# Designing a minibinder for a Nitrospira MEKHLA domain protein

The target is a MEKHLA domain-containing protein from Nitrospira sp., possibly a single domain of it.

Target sequence: MESRPWSEPCIVEWSHRLMESYHYWIGQDLIDRAGDRKAQALRLFEASVVVVSHGVESDPILNYGNQGALDLWELSWEEFIQTPSRLTAEADDRTERRRMLEQAKLTGYFDGYRGVRISSTGKRFLVEQAVIWNVIDPAGHRIGQAAMFSQWSYLG

Starting binder: PPPPPPPPMMRALRKIANVLLRAAQEVEEEQEEDGGNEEDEEIIEILQEMIQIIIELLERLQQ

Computed backbone of the complex, before any changes:
Amino acid sequence: MESRPWSEPCIVEWSHRLMESYHYWIGQDLIDRAGDRKAQALRLFEASVVVVSHGVESDPILNYGNQGALDLWELSWEEFIQTPSRLTAEADDRTERRRMLEQAKLTGYFDGYRGVRISSTGKRFLVEQAVIWNVIDPAGHRIGQAAMFSQWSYLG
Amino acid sequence: PPPPPPPPMMRALRKIANVLLRAAQEVEEEQEEDGGNEEDEEIIEILQEMIQIIIELLERLQQ
Repeated sequence: MESRPWSEPCIVEWSHRLMESYHYWIGQDLIDRAGDRKAQALRLFEASVVVVSHGVESDPILNYGNQGALDLWELSWEEFIQTPSRLTAEADDRTERRRMLEQAKLTGYFDGYRGVRISSTGKRFLVEQAVIWNVIDPAGHRIGQAAMFSQWSYLG
Repeated sequence: PPPPPPPPMMRALRKIANVLLRAAQEVEEEQEEDGGNEEDEEIIEILQEMIQIIIELLERLQQ
């Protein structure tokens, strides 16, 4: 029987920060905000869009993935939150790509990210219109970075 | 209570940075498909410099 990570108080709070930060940067809601925080956390976890995030530590470890993310990366929740974020994408060898990603972080969000990701079993897929945003606390300090996308294409 | 919305000028600057980021990404992808050339590399550098100017403006406005 699988656990309900979305219902843990710290995950409910983190989910709230994801949704509040998305609205702050994008000006739209990531998901329907009806109900209390726990109802919203469940709705985010079950959403048709894929949502992932990590903290601000050096070489950050993933700290959230909704059901779509767990299915796509082929990991359990417990495995997902122990996975370094760098292992979920092809290495960026190009200086221009690295600088672009750093500039996206410094501007606060980027709503047109395109890149190749890799599942835990080695399946490569192209994400074409990902929204990347800084997760912020109520005072505006960056406490993580998140990504959302709704479409991807497997690369044979 | 939620944080106040960003000032309109900062929101506009971030939107401009997003357009420039998308443009730089598109040029980089063409470079990968065509094997690259010096004009594409120069264009990416110019776009990134424009984005950097916007970042510096945003940092000053946040103080």

The site centres on a target helix bearing E96, R97, R99, M100, Q103, A104, L106 and T107. The target also contributes loop residues R94 and Y109 to G112, strand residue R114, and Y24 and W25 from another helix. The 63-residue binder meets this surface mainly with two helices.

All structures and outcomes here are computed rather than measured, with effects on binding judged by evaluating the interfaces of predicted complexes. Each mutant is made from the running best and compared with it, and its mutations carry forward only if it is predicted to do better.

## Mutant 1

What does E28->F do in binder helix 1?

Result: It is predicted to improve binding and becomes the running best. Glutamate forms salt bridges with target R94 and R97, whereas phenylalanine rests against R94, E96 and R97. Charged side chains have nonpolar stems, which may suit an aromatic ring.

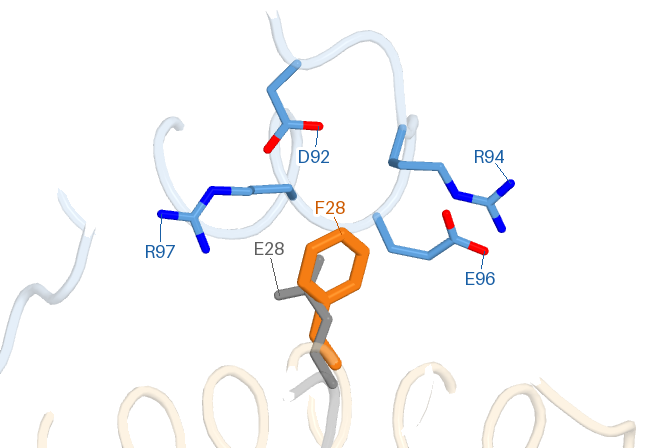
E28->F is shown with the old side chain gray, the new one orange, and target D92, R94, E96 and R97 blue. Throughout, dashed lines are the polar contacts of just the one model drawn; the text follows the consensus of the predictions, so the two can differ.

## Mutant 2

Does N37->S, in a binder loop, matter?

Result: It is predicted to be harmless but brings no gain, so it is dropped. Neither small polar residue makes lasting contact with the target.

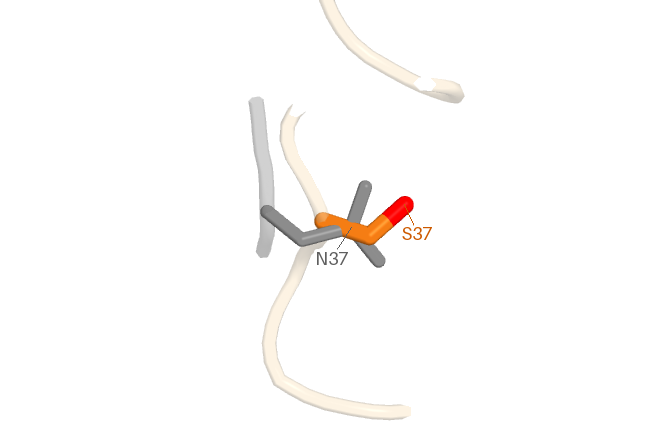
N37->S is shown with no target residue near enough to draw.

## Mutant 3

What follows from R14->Q and L21->V in helix 1, with I55->V in helix 2?

Result: The trio is predicted to impair binding severely. In the running best, binder R14 touches target W25 and hydrogen-bonds to the T107 backbone. Binder L21 lies against target M100, A104 and F110, and binder I55 against target Q103, L106 and T107. Smaller side chains may leave gaps, but the mutant cannot be placed reliably.

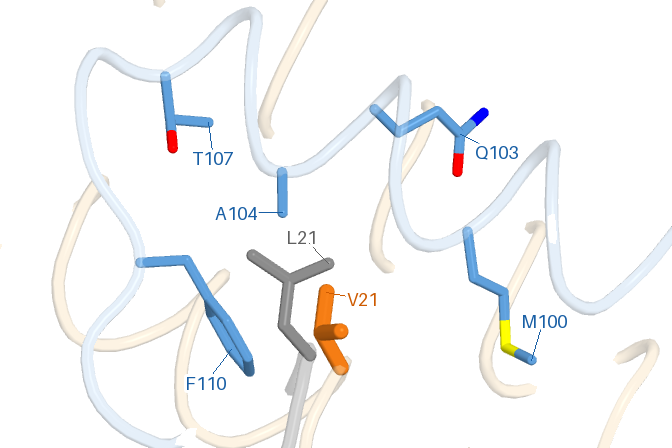
L21->V is shown with target M100, A104 and F110.

## Mutant 4

How does Q48->D fare in helix 2?

Result: It is predicted to be very harmful. Aspartate gains a salt bridge with target R99 but loses glutamine's hydrogen bond to the target E96 backbone. A carboxylate cannot donate that bond, and the new charge pair apparently does not compensate.

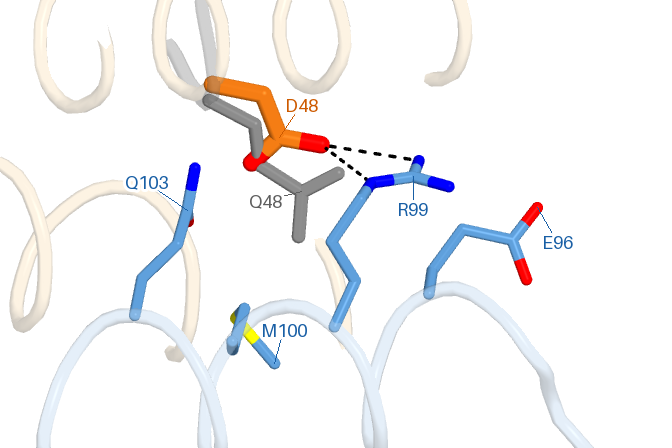
Q48->D is shown with target E96, R99 and Q103.

## Mutant 5

What about R14->L and Q25->N in helix 1, plus Q52->I in helix 2?

Result: Predicted binding is greatly impaired, and the model settles on no dependable arrangement. Binder Q25 ordinarily touches target M100, F110, Y113 and R114 and hydrogen-bonds to the G112 and R114 backbones. Asparagine may be too short to do so, though the other mutations could share the blame.

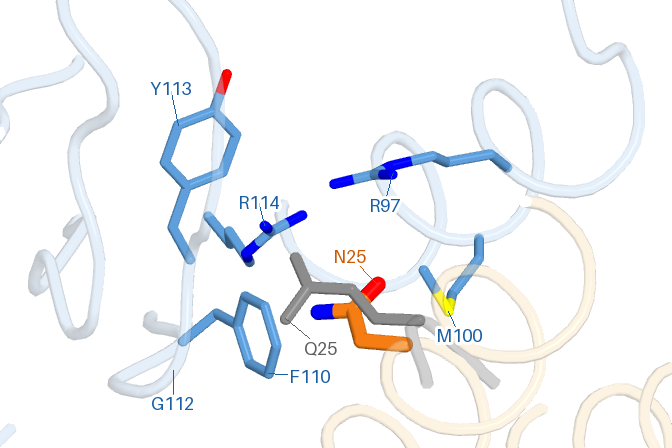
Q25->N is shown with target F110, G112, Y113 and R114.

## Mutant 6

What is the effect of L21->Y in helix 1?

Result: This single mutation is predicted to be very harmful, leaving the binder's placement uncertain. Leucine fits against the target's nonpolar M100, A104 and F110. Tyrosine's rigid ring and polar hydroxyl probably fit that patch poorly.

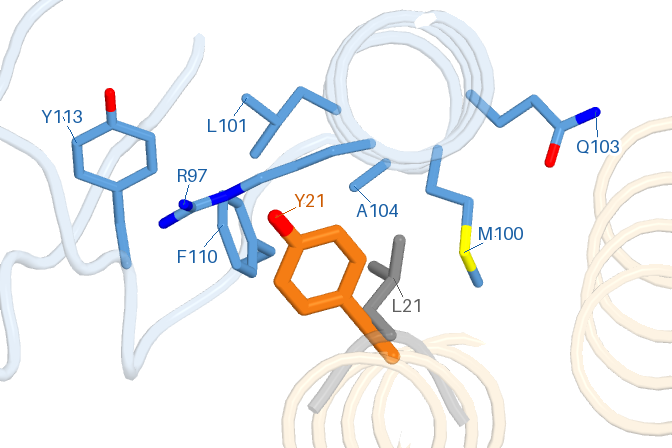
L21->Y is shown with target M100, A104 and F110.

## Mutant 7

How do R14->Q in helix 1 and Q48->M and Q52->A in helix 2 combine?

Result: Together they are predicted to impair binding sharply. Binder Q14 keeps arginine's contacts with target W25 and T107, and binder A52 only grazes target Q103. Binder M48 lies against target R99, M100 and Q103 but loses the E96 backbone bond. That loss echoes mutant 4 and may contribute.

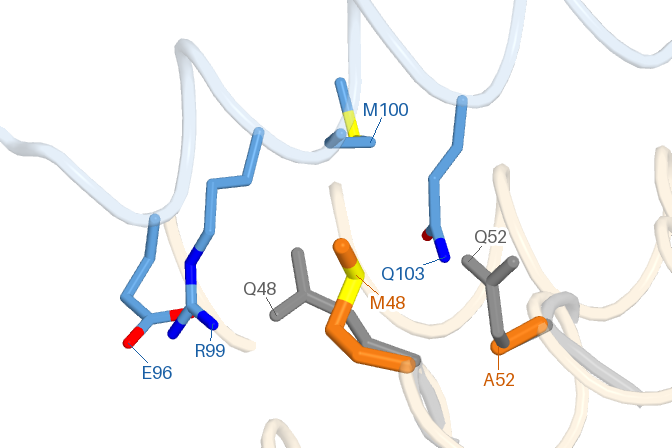
Q48->M and Q52->A are shown with target E96, R99, M100 and Q103.

## Mutant 8

What happens with R14->N, R22->Q and E29->D, all in helix 1?

Result: These shorter side chains are predicted to be very harmful. Binder N14 trades target W25 and T107 for Y109, and binder Q22 loses the salt bridge to target D111. Binder D29 still pairs with target R114 and adds R97, so the first two mutations seem likelier causes.

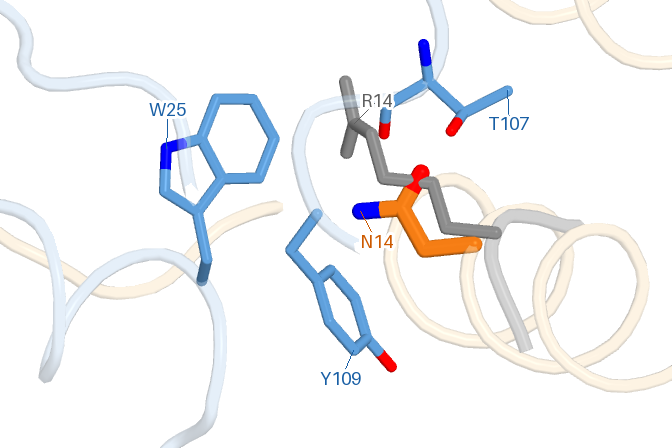
R14->N is shown with target W25, T107 and Y109.

## Mutant 9

Does Q52->L, in helix 2, make a difference?

Result: It is predicted to impair binding. Glutamine only brushes target R99 and Q103, and leucine only Q103. These polar neighbours may prefer a polar partner, but such faint contacts explain little.

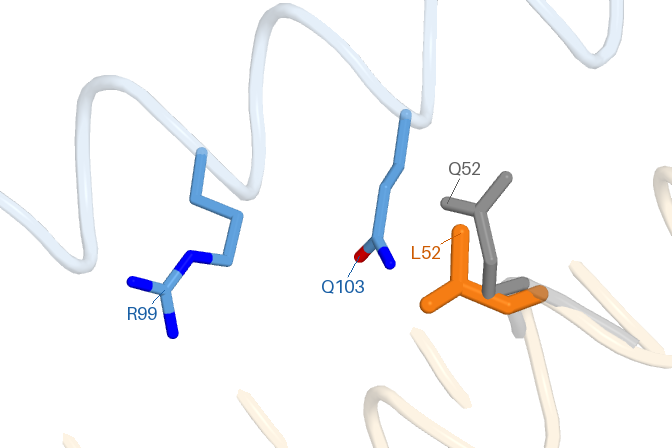
Q52->L is shown with target R99 and Q103.

## Mutant 10

What do R14->F, K15->W and N18->Q do in helix 1?

Result: A large impairment of binding is predicted. Binder F14 still touches target W25 but loses the T107 bond, while binder W15 loses lysine's faint contact with target Y109. Binder Q18 stays against target Y109 and F110 without asparagine's bonds to the Y109 and D111 backbones, perhaps because its extra carbon misplaces the amide.

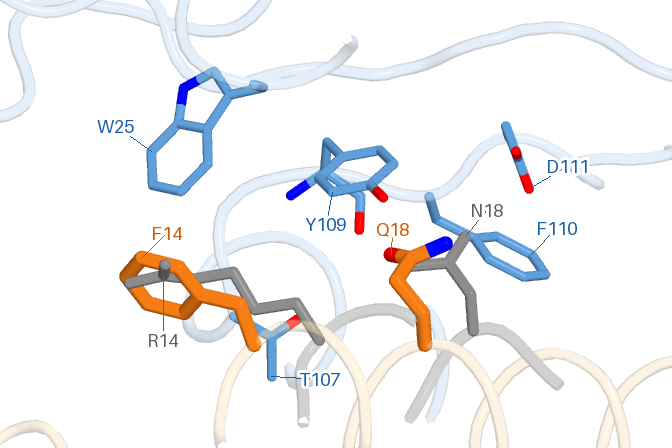
N18->Q and R14->F are shown with target W25, T107, Y109 and D111.

## Mutant 11

How does R14->K, in helix 1, fare alone?

Result: It is predicted to be very harmful. Lysine keeps the charge and the contact with target W25, but not the bond to the T107 backbone. Arginine's reach and broad, flat tip seem to offer more than charge alone.

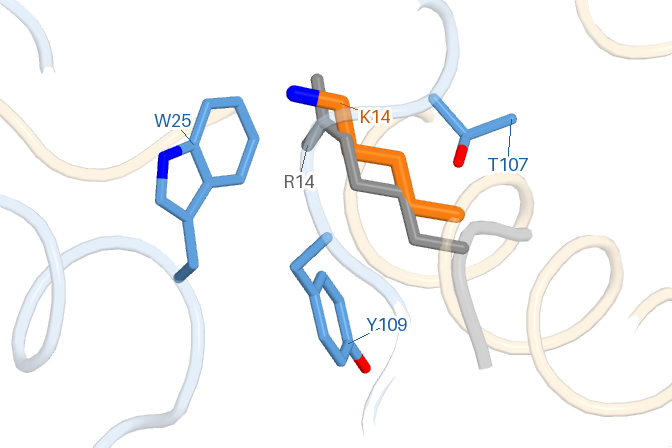
R14->K is shown with target W25, T107 and Y109.

## Mutant 12

What comes of P3->A in the N-terminal loop, L21->F in helix 1 and Q52->L in helix 2?

Result: The set is predicted to impair binding greatly, and no trustworthy complex emerges. Before mutation, binder P3 touches target Y24, and binder L21 meets target M100, A104 and F110. Phenylalanine may crowd that patch, as suspected for tyrosine, and Q52->L is already unfavorable alone.

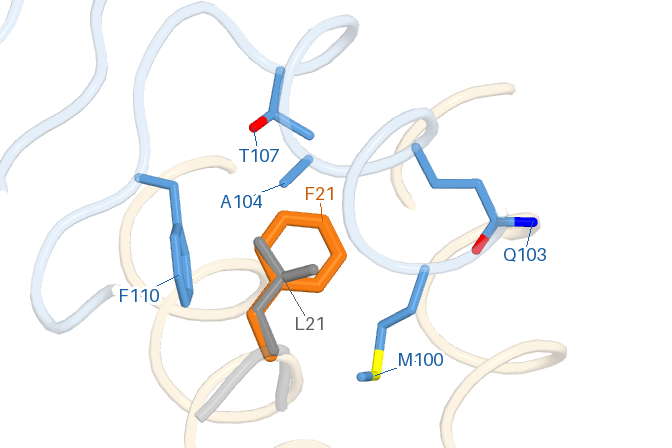
L21->F is shown with target M100, A104 and F110.

## Mutant 13

What about P3->S and P5->E in the N-terminal loop, with L21->M in helix 1?

Result: The combination is predicted to be about neutral and is not kept. Binder S3 swaps contact with target Y24 for a hydrogen bond to the P138 backbone, and binder E5 gains one to target H23. Binder M21 touches target A104 and F110 but not M100. Gains and losses may cancel.

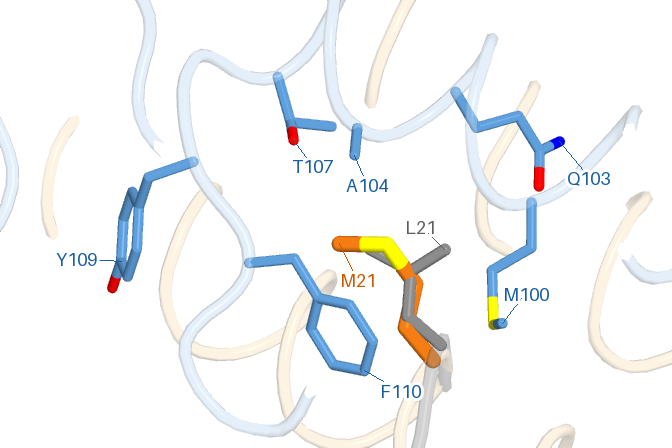
L21->M is shown with target M100, A104 and F110.

## Mutant 14

How do R14->S and L21->A in helix 1 work with I51->F in helix 2?

Result: They are predicted to be highly harmful, and the new contacts cannot be determined. Serine and alanine remove much of the bulk that meets target W25 and F110, respectively. Phenylalanine may be too large where binder I51 meets target Q103.

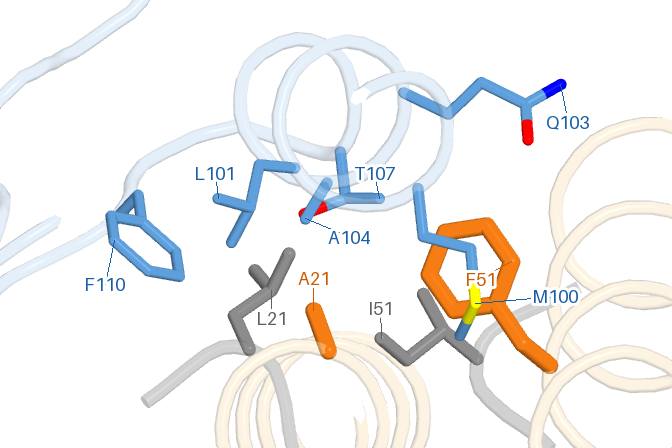
L21->A and I51->F are shown with target M100, Q103, A104 and F110.

## Mutant 15

What does Q25->E do in helix 1?

Result: It is predicted to impair binding severely. Glutamine's bonds to the target G112 and R114 backbones disappear. Glutamate instead pairs with target K105, close to the like-charged E102, suggesting a shifted binder. The original spot probably needs a neutral amide, which both donates and accepts hydrogen bonds.

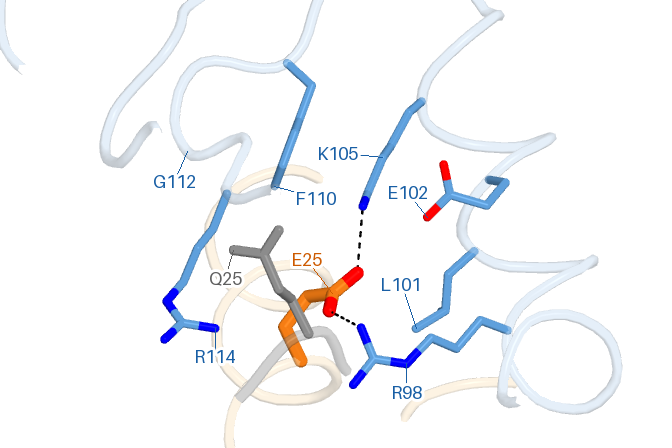
Q25->E is shown with target E102, K105, G112 and R114.

## Mutant 16

What follows from P2->H in the N-terminal loop, Q31->S in helix 1 and Q48->E in helix 2?

Result: The mutations are predicted to be harmful. Binder positions 2 and 31 have little target contact before or after. Binder E48 forms a salt bridge with target R99 but lacks the E96 backbone bond, again suggesting that a donor matters here.

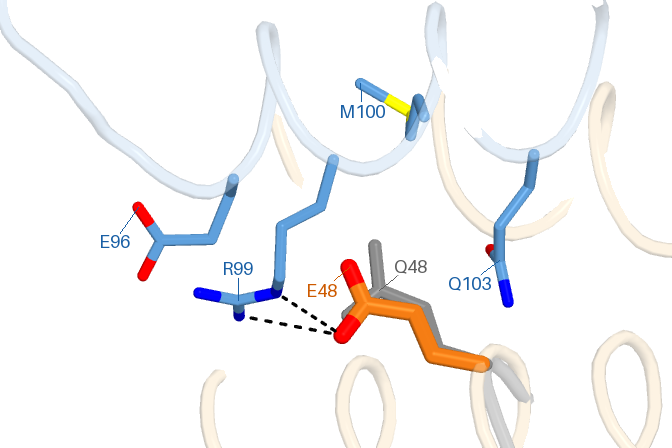
Q48->E is shown with target E96, R99 and Q103.

## Mutant 17

Do E30->A in helix 1, G35->P in the connecting loop and Q52->E in helix 2 matter?

Result: Predicted binding is essentially unchanged, so the running best stands. Binder positions 30 and 35 make no steady target contact either way. Binder E52 turns faint contacts into a salt bridge with target R99 and a hydrogen bond to Q103, possibly offset by lost packing at binder L21 and I55.

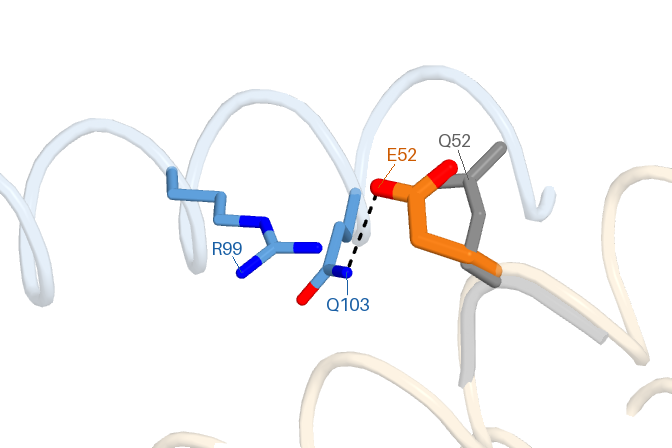
Q52->E is shown with target R99 and Q103.

## Mutant 18

What happens with P6->T in the N-terminal loop, plus L21->M and A24->L in helix 1?

Result: The set is predicted to be helpful and becomes the running best. Binder T6 hydrogen-bonds to target Y24, where proline only packed. Binder M21 keeps leucine's partners and adds target Q103 and T107. Binder L24 reaches target M100, which alanine does not, and binder F28 now touches it too.

Fuller nonpolar packing may explain the gain, though no mutation is isolated. Binder R14 and N18 lose their bonds to the target T107 and Y109 backbones, so neither bond appears indispensable.

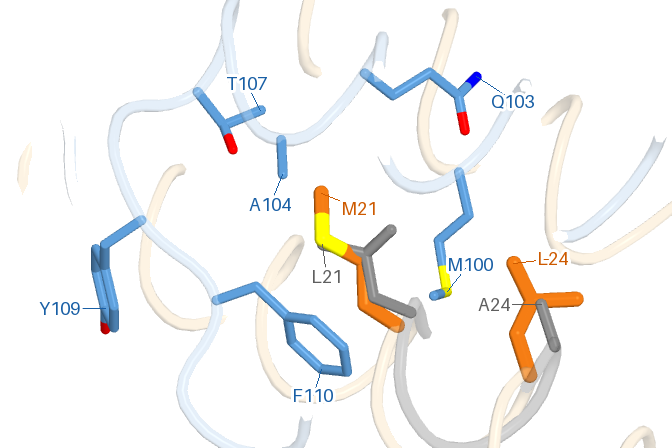
L21->M and A24->L are shown with target M100, Q103, A104, T107 and F110.

## Mutant 19

How does I51->S fare in helix 2?

Result: It is predicted to be very harmful and is dropped. Isoleucine rests against target Q103, which serine scarcely reaches, and binder L24 loses contact with target M100. Isoleucine's bulk may support the neighbouring packing as well as its own.

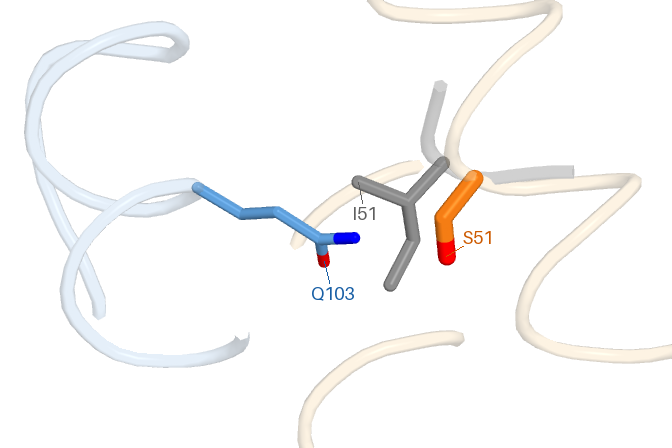
I51->S is shown with target Q103.

## The overall best design

Mutant 18 is the overall best, carrying P6->T, L21->M, A24->L and the earlier E28->F. It is predicted to bind better than the starting design, with a confidently modelled interface.

Final binder: PPPPPTPPMMRALRKIANVLMRALQEVFEEQEEDGGNEEDEEIIEILQEMIQIIIELLERLQQ

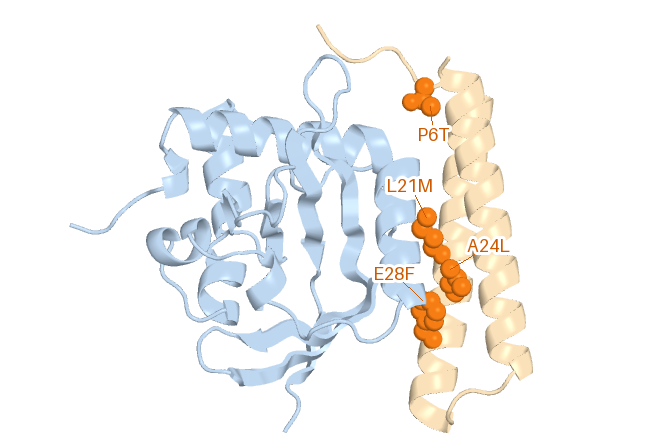
The final complex is shown with the target pale blue, the binder pale orange, and side chains that differ from the start as orange spheres.

## What this target wants from a binder

At the centre, the predictions favor nonpolar side chains of suitable shape. Binder position 21 takes leucine or methionine against target M100, A104 and F110, with methionine accompanied by L24 in the best design. Binder F28 covers the target's R94, E96 and R97, while binder I51 and I55 lie along the target helix around Q103.

Around that core, the predictions favor specific polar groups: glutamine at binder positions 25 and 48, and arginine at 14, beside target W25. Binder N18 and R22, both partners of target D111, also look worth keeping, although they are changed only in combinations.

The predictions disfavor aromatic rings at binder position 21, acids at 25 or 48, lysine at 14, serine at 51 and leucine at 52. Small residues at 21 also fare badly in combined mutants. Neither a conservative-looking swap nor an added salt bridge guarantees that predicted binding will hold up.